How does a binder grip a surface where greasy and charged side chains lie side by side? On this 3-demethylubiquinone-9 3-methyltransferase from Hyphomicrobiales, strands and loops present methionines, isoleucines and a tryptophan among polar groups that are costly to bury without a partner. The binder is a nanobody, numbered sequentially along its chain, as is the target. Every structure and outcome here is a model's prediction, untested by experiment.

Target: MKVLANIDFDGDCREAFTSYAEIVGGEIKAMISHRDMPGMAGDVQEDQKDRIIHAWIDIGDQALMGQDMQDFSGRKGMGVTVAADTKDEAKRIFDALADGGSVQIPFGEQPWSKGFGLLNDRWGVTWVIDTADAA

Starting nanobody: EVQLQASGGGLVQPGGSLRLSCAASGITGPPIYSSWYRQAPGKQREVVATIFANGIIVYQDSVEGRFTISRDMAKNTVYLQMNSLKPEDTAVYFCNAMVIGSDEKEYWGQGTQVTVSS

The two are predicted to dock like this:
Amino acid sequence: MKVLANIDFDGDCREAFTSYAEIVGGEIKAMISHRDMPGMAGDVQEDQKDRIIHAWIDIGDQALMGQDMQDFSGRKGMGVTVAADTKDEAKRIFDALADGGSVQIPFGEQPWSKGFGLLNDRWGVTWVIDTADAA
Amino acid sequence: EVQLQASGGGLVQPGGSLRLSCAASGITGPPIYSSWYRQAPGKQREVVATIFANGIIVYQDSVEGRFTISRDMAKNTVYLQMNSLKPEDTAVYFCNAMVIGSDEKEYWGQGTQVTVSS
Repeated sequence: MKVLANIDFDGDCREAFTSYAEIVGGEIKAMISHRDMPGMAGDVQEDQKDRIIHAWIDIGDQALMGQDMQDFSGRKGMGVTVAADTKDEAKRIFDALADGGSVQIPFGEQPWSKGFGLLNDRWGVTWVIDTADAA
Repeated sequence: EVQLQASGGGLVQPGGSLRLSCAASGITGPPIYSSWYRQAPGKQREVVATIFANGIIVYQDSVEGRFTISRDMAKNTVYLQMNSLKPEDTAVYFCNAMVIGSDEKEYWGQGTQVTVSS
């Protein structure tokens, strides 16, 4: 059994997923737009052809999927957790994702974690950043 | 090694139906996407349907509404249900898949002949 997250965007999937892959050290395995598939779904307008049908990032043995949703209505009550191996790596990831976004819980020590934070990135995705090291 | 086995072709009358199957073996995870292609005599191979890992499906304009792509993840098999077949659907049909692996290449099955003739 595999469980994979799928993150919907309204036009920002390529930019967001390219940034995510760099920040978390992932590898983009797919970034497929309507323009990459001519003759398919043939009523797609020119200004919609660069929207992403499917994006896929490998992150070690895990993955994230994304797309530009045609009937996008926003994101509610969800987020992605990254538990980095060290506090320094968690801090780097937190700061990089928070750039252009907003911070809900500043990255710092908690009773349960050497480093923990909560943010919304500049594309509106919610991230929990934690440290995997034992406290 | 990854291997794809396409089957289910045959001879049918116009308006008839066929169901193609593409069984995958040697895969280590779900395909990123799977597609059916077809090649008519003297024509270039063309994609007719694609199903992505996120569940999005796209069809070639000429088959939309008549063909249905689906998958059975437990059997690692992708299907193409072809309804309301027309003589212009006559072709060799090929399946392919993009799988996660060291070479990140698409894999192709052997063709299966579909002939629509009265």

Each variant is compared with its parent, the best design so far, and changes always refer to the binder.

We begin with p.Pro30Asp in CDR1 and p.Ile56Arg in CDR2. Pro30 grazes target Lys2, while Ile56 rests on target Ile53. For this variant, predicted binding improves, and it becomes the parent. Asp30 still only grazes Lys2. Arg56 keeps the packing and hydrogen-bonds to target Gln67 and the Asp68 backbone, although binder Asn54 loses its bond to Gln67. Arginine's greasy stem and polar tip plausibly suit this spot, but the two changes share the credit.

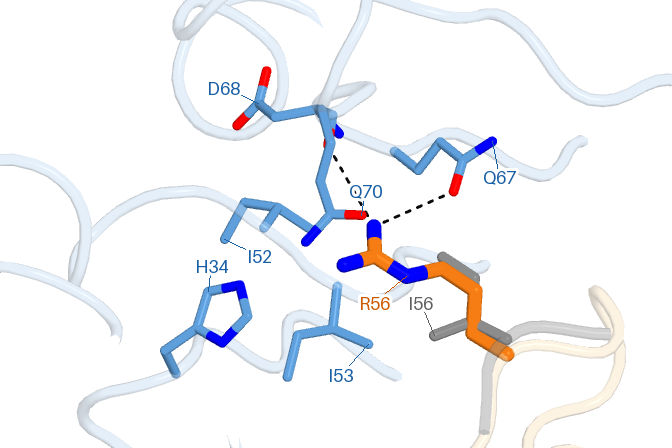
Close-up of p.Ile56Arg near target Ile53, Gln67 and Asp68, with the old side chain gray, the new one orange and target residues blue. The close-ups each come from a single predicted structure, whose polar contacts are dashed; the text goes by what most predictions agree on, which may be fewer bonds.

Next, p.Asn54Tyr replaces a CDR2 residue that packs against target His54 and hydrogen-bonds to it and to the Ile53 backbone. Incorporating it is predicted to reduce affinity sharply. No reliable binding arrangement emerges, suggesting that the ring is too bulky here.

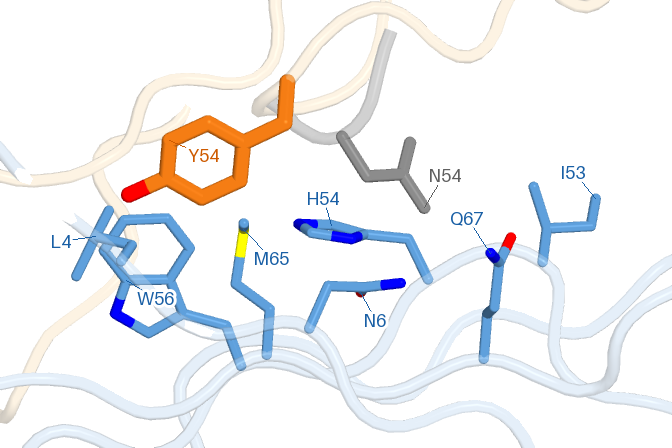
The p.Asn54Tyr variant laid onto the parent's pose, near target Ile53, His54 and Met65.

The change p.Arg56Tyr exchanges the arginine that reaches target Ile53, Gln67 and Asp68. Should the binder carry it, its computed affinity falls. Tyrosine packs against target His34 and Ile53, and binder Asn54 regains Gln67, but both arginine hydrogen bonds vanish. Packing alone seems a poor substitute.

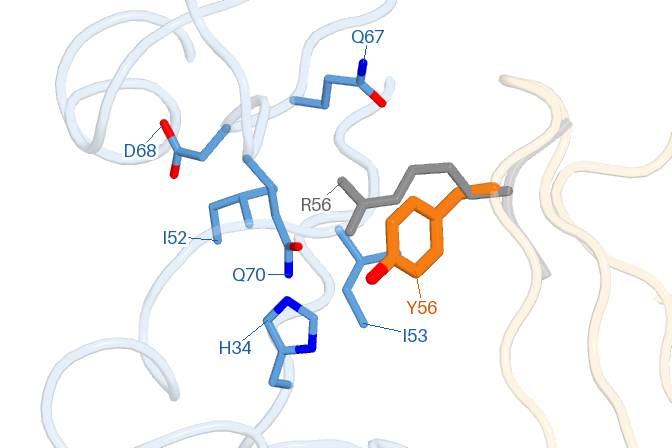
Close-up of p.Arg56Tyr with target His34, Ile53, Gln67 and Asp68.

Now take p.Tyr33Leu, p.Phe52Val, p.Asn54Gly and p.Tyr59Trp. In CDR1, Tyr33 touches target Ile32. In CDR2, Phe52 spans target Ile32, Met37, Ile53 and His54, Asn54 bonds to Ile53 and His54, and Tyr59 pairs backbones with target Ala41. The set weakens modelled binding. Leu33 keeps its contact, but Val52 reaches only His54, Gly54 loses the hydrogen bonds and Trp59 loses the pairing. Shrinking the well-packed phenylalanine is one likely cost among several.

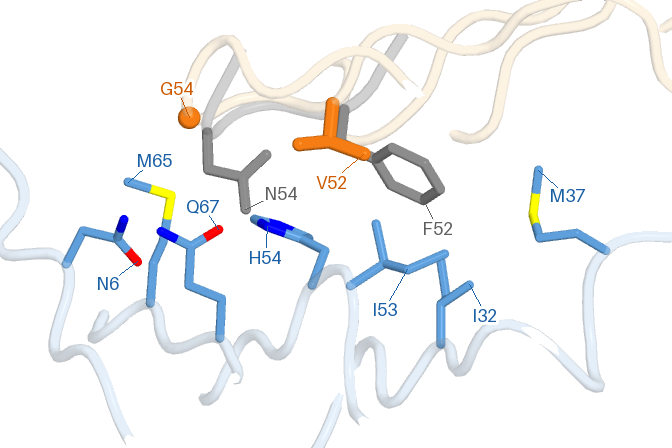
Close-up of p.Phe52Val and p.Asn54Gly with target Ile32, Met37, Ile53 and His54.

In CDR1, p.Gly29Arg adds a side chain where glycine just brushes target Lys2. On this prediction, binding would be about the same, so the parent stays. Arg29 forms a salt bridge with target Asp58, and binder Asp30 forms one with Lys2. Such pairs may only repay the cost of shedding water.

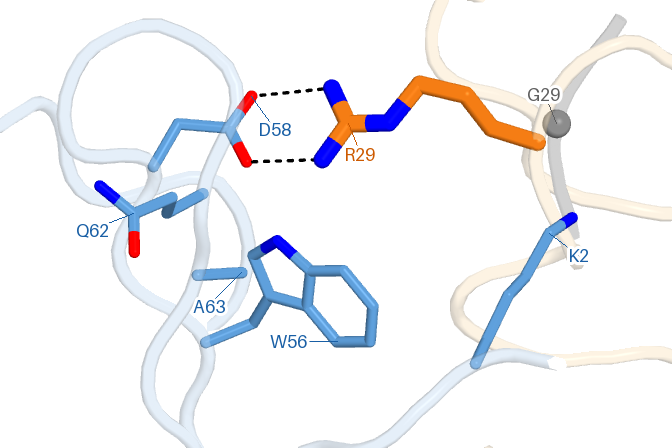
Close-up of p.Gly29Arg with target Lys2, Trp56 and Asp58.

Another variant combines p.Gly29Ser, p.Arg56Ile, p.Ile100Val and p.Glu104Gly. Gly29 lies by target Lys2, and Arg56 bonds to target Gln67 and Asp68. In CDR3, Ile100 leans on target Trp56, and Glu104 forms a salt bridge with target Lys29, close to the like-charged Glu27. Here the binder's predicted hold is far weaker, with no dependable pose. Losing arginine's bonds may contribute, but no single change can be blamed.

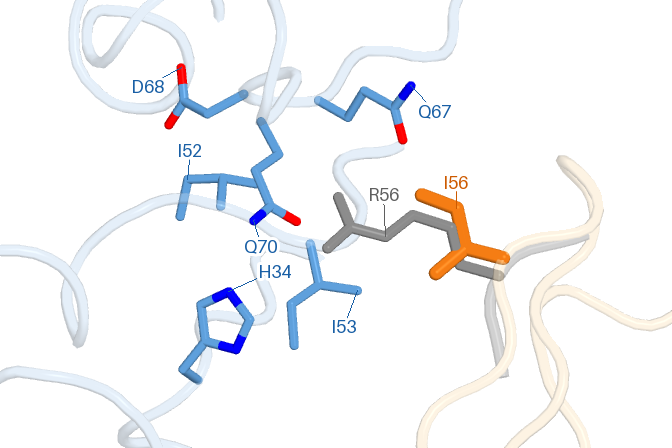
Close-up of p.Arg56Ile with target Ile53, Gln67 and Asp68.

With p.Asn54Ser, we revisit the asparagine bonded to target His54 and the Ile53 backbone. For this variant, binding probably improves, and it becomes the parent. Serine gives up both bonds and packs against target Met65, while binder Val58 gains target Ala41 and binder Gln60 gains target Met40. A smaller residue may let CDR2 settle more comfortably, consistent with tyrosine's result; glycine's own effect is obscured by its accompanying changes.

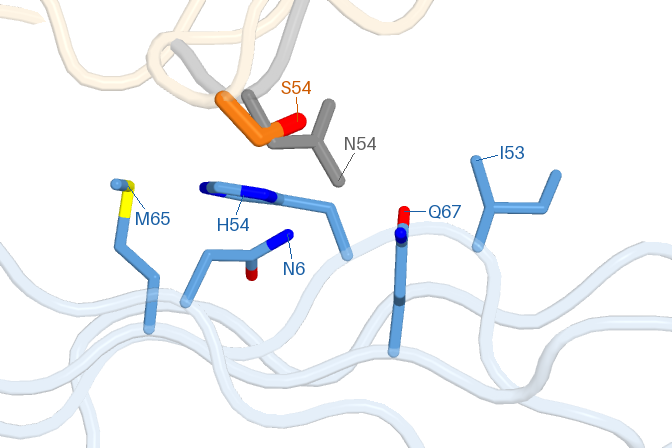
Close-up of p.Asn54Ser with target Ile53, His54 and Met65.

Consider p.Thr50Glu, p.Phe52Tyr, p.Tyr59Phe and p.Glu104Gln. Thr50 in CDR2 skims target Met37 and Met40, Phe52 covers the patch around target Ile32, Tyr59 pairs with target Ala41, and Glu104 with target Lys29. Incorporating all four is expected to reduce affinity greatly. The model finds no convincing complex. A carboxylate and a hydroxyl pushed into largely nonpolar surroundings are plausible causes, though neither is isolated.

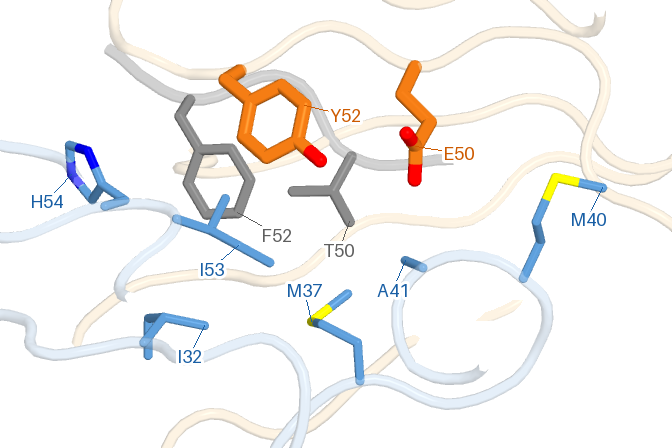
Close-up of p.Phe52Tyr and p.Thr50Glu with target Ile32, Met37, Met40 and His54.

The set p.Asp30Thr, p.Ile32Glu, p.Arg56Ser and p.Tyr59Asp spans CDR1 and CDR2. Asp30 grazes target Lys2, binder Ile32 lies against target Lys29 and Trp56, Arg56 bonds to target Ile53, Gln67 and Asp68, and Tyr59 pairs with target Ala41. Should the binder carry these, its predicted affinity falls steeply. No pose is trustworthy, perhaps because a charge replaces the packing on tryptophan while serine lacks arginine's reach.

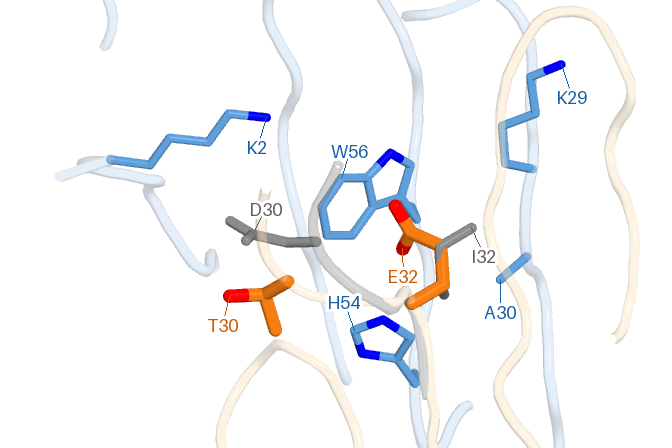
The variant with p.Ile32Glu and p.Asp30Thr laid onto the parent's pose, near target Lys2, Lys29 and Trp56.

Next come p.Val58Leu in CDR2 and p.Ile100Ala, p.Gly101Asp and p.Glu104Ser in CDR3. Val58 touches target Met37, Met40, Ala41 and Ile53, Ile100 touches target Trp56, Gly101 has no lasting contact, and Glu104 sits by target Lys29 and Glu27. Together they improve computed binding, giving a new parent. Leu58 and Ala100 keep the same partners, while Ser104 and the Asp101 backbone hydrogen-bond to Lys29. Binder Asp30 gains a salt bridge with target Lys2, although Arg56 lets go of target Gln67. A snugger leucine and less repulsion from Glu27 could both help, but their shares are unknown.

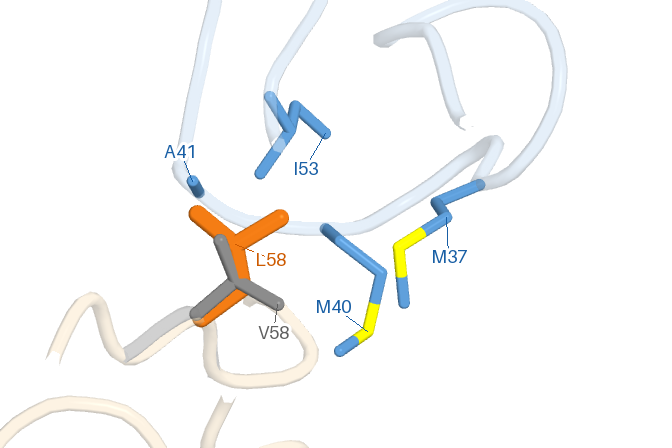
Close-up of p.Val58Leu with target Met37, Met40, Ala41 and Ile53.

Now combine p.Ile32Lys, p.Phe52Asn, p.Tyr59Ile and p.Asp101Trp. Binder Ile32 packs against target Lys29 and Trp56, Phe52 covers its largely nonpolar patch, and the backbones of Tyr59 and Asp101 bond to target Ala41 and Lys29, respectively. On this prediction, binding would be much weaker. No credible arrangement remains, possibly because two hydrophobic contacts turn polar, one placing a positive charge beside Lys29.

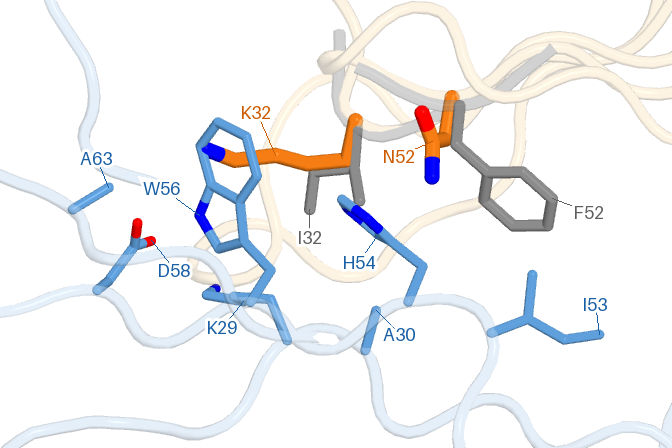
The variant with p.Phe52Asn and p.Ile32Lys laid onto the parent's pose, near target Lys29, His54 and Trp56.

Within CDR2, p.Ala53Leu and p.Leu58Ile alter an alanine against target Trp56 and the leucine among target Met37, Met40, Ala41 and Ile53. In this variant, the modelled hold is weaker. Leu53 adds contact with target Met65, but Ile58 and binder Phe52 both lose Met37. Either extra bulk at 53 or different branching at 58 could disturb the fit.

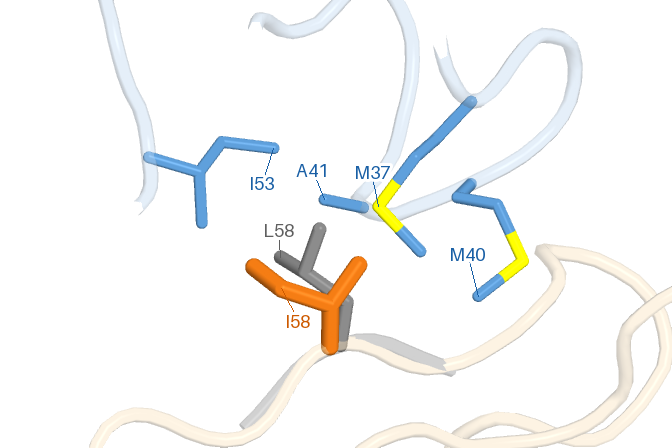
Close-up of p.Leu58Ile with target Met37, Met40, Ala41 and Ile53.

The change p.Ser104Gly removes a side chain that packs against and hydrogen-bonds to target Lys29. For this variant, binding probably persists about unchanged, and the parent is kept. Glycine only brushes the lysine, so serine's bond appears to contribute little.

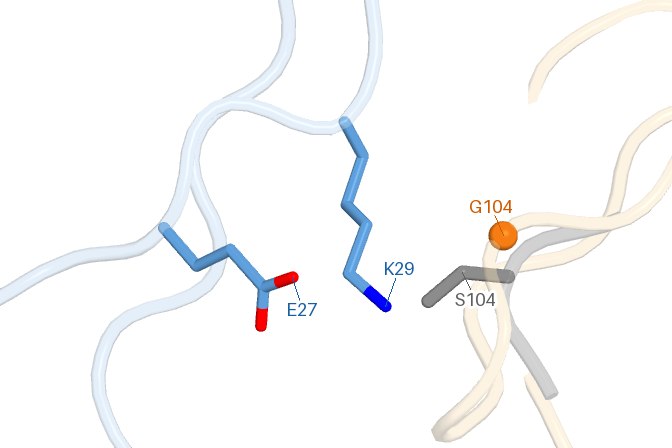
Close-up of p.Ser104Gly with target Glu27 and Lys29.

Take p.Pro31Ile, p.Arg56Tyr, p.Ile57Thr and p.Ser104Thr. Pro31 in CDR1 skims target Trp56, Arg56 bonds to the target's Ile53 and Asp68 backbones, Ile57 in CDR2 has no stable contact, and Ser104 bonds to target Lys29. Incorporating them is predicted to reduce affinity. Ile31 and Thr57 have no steady partners, Thr104 loses its bond, and binder Phe52, Leu58 and Ala100 each shed a contact. Tyr56 packs on Ile53 without hydrogen bonds, echoing its result alone and making it a reasonable suspect.

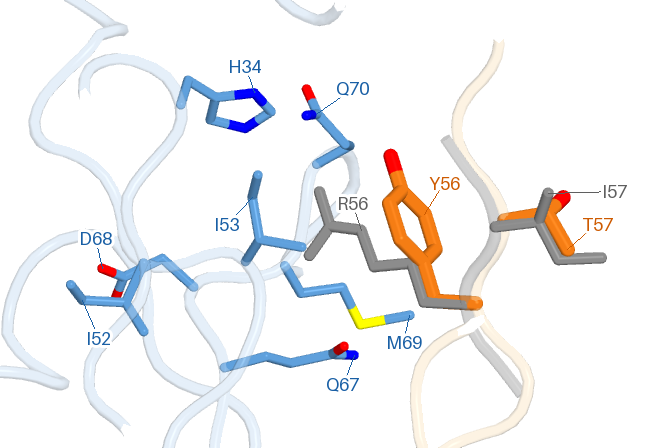
Close-up of p.Arg56Tyr and p.Ile57Thr with target Ile52, Ile53 and Asp68.

With p.Leu58Tyr, a ring replaces the leucine lying against target Met37, Met40, Ala41 and Ile53. Should the binder carry it, its expected affinity falls. Tyrosine keeps Met40 and Ile53 and reaches target His34, but loses Met37 and Ala41. Although binder Arg56 regains target Gln67, the flat ring apparently fits this hollow less well.

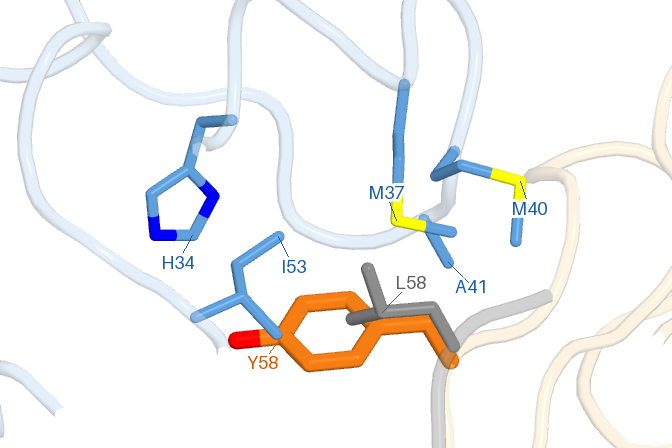
Close-up of p.Leu58Tyr with target His34, Met37, Met40, Ala41 and Ile53.

The best design carries p.Pro30Asp, p.Asn54Ser, p.Ile56Arg, p.Val58Leu, p.Ile100Ala, p.Gly101Asp and p.Glu104Ser. It is predicted to bind far better than the starting nanobody, with moderate confidence in the modelled interface.

Its sequence: EVQLQASGGGLVQPGGSLRLSCAASGITGDPIYSSWYRQAPGKQREVVATIFASGRILYQDSVEGRFTISRDMAKNTVYLQMNSLKPEDTAVYFCNAMVADSDSKEYWGQGTQVTVSS

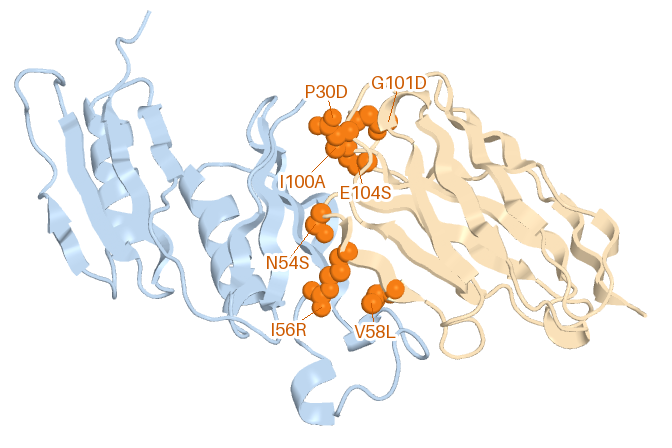
The whole final complex, with the target pale blue, the binder pale orange and side chains that differ from the start as orange spheres.

The predictions favor an interface built around CDR2. Binder Phe52 and Leu58 supply nonpolar packing around target Met37 and Ile53, position 54 prefers a small serine, and position 56 suits an arginine that both packs and bonds to the target's backbone. Binder Tyr59 and framework Asp61 pair backbones with target Ala41 and Gly39, while binder Ile32, Ala53 and Ala100 offer nonpolar contact to target Trp56. Extra polar contacts at binder positions 29 and 104 seem to add little. The predictions argue against tyrosine at 54, 56 or 58 and, less certainly because those changes come in groups, against charge at 32 or 50 and smaller or more polar residues at 52.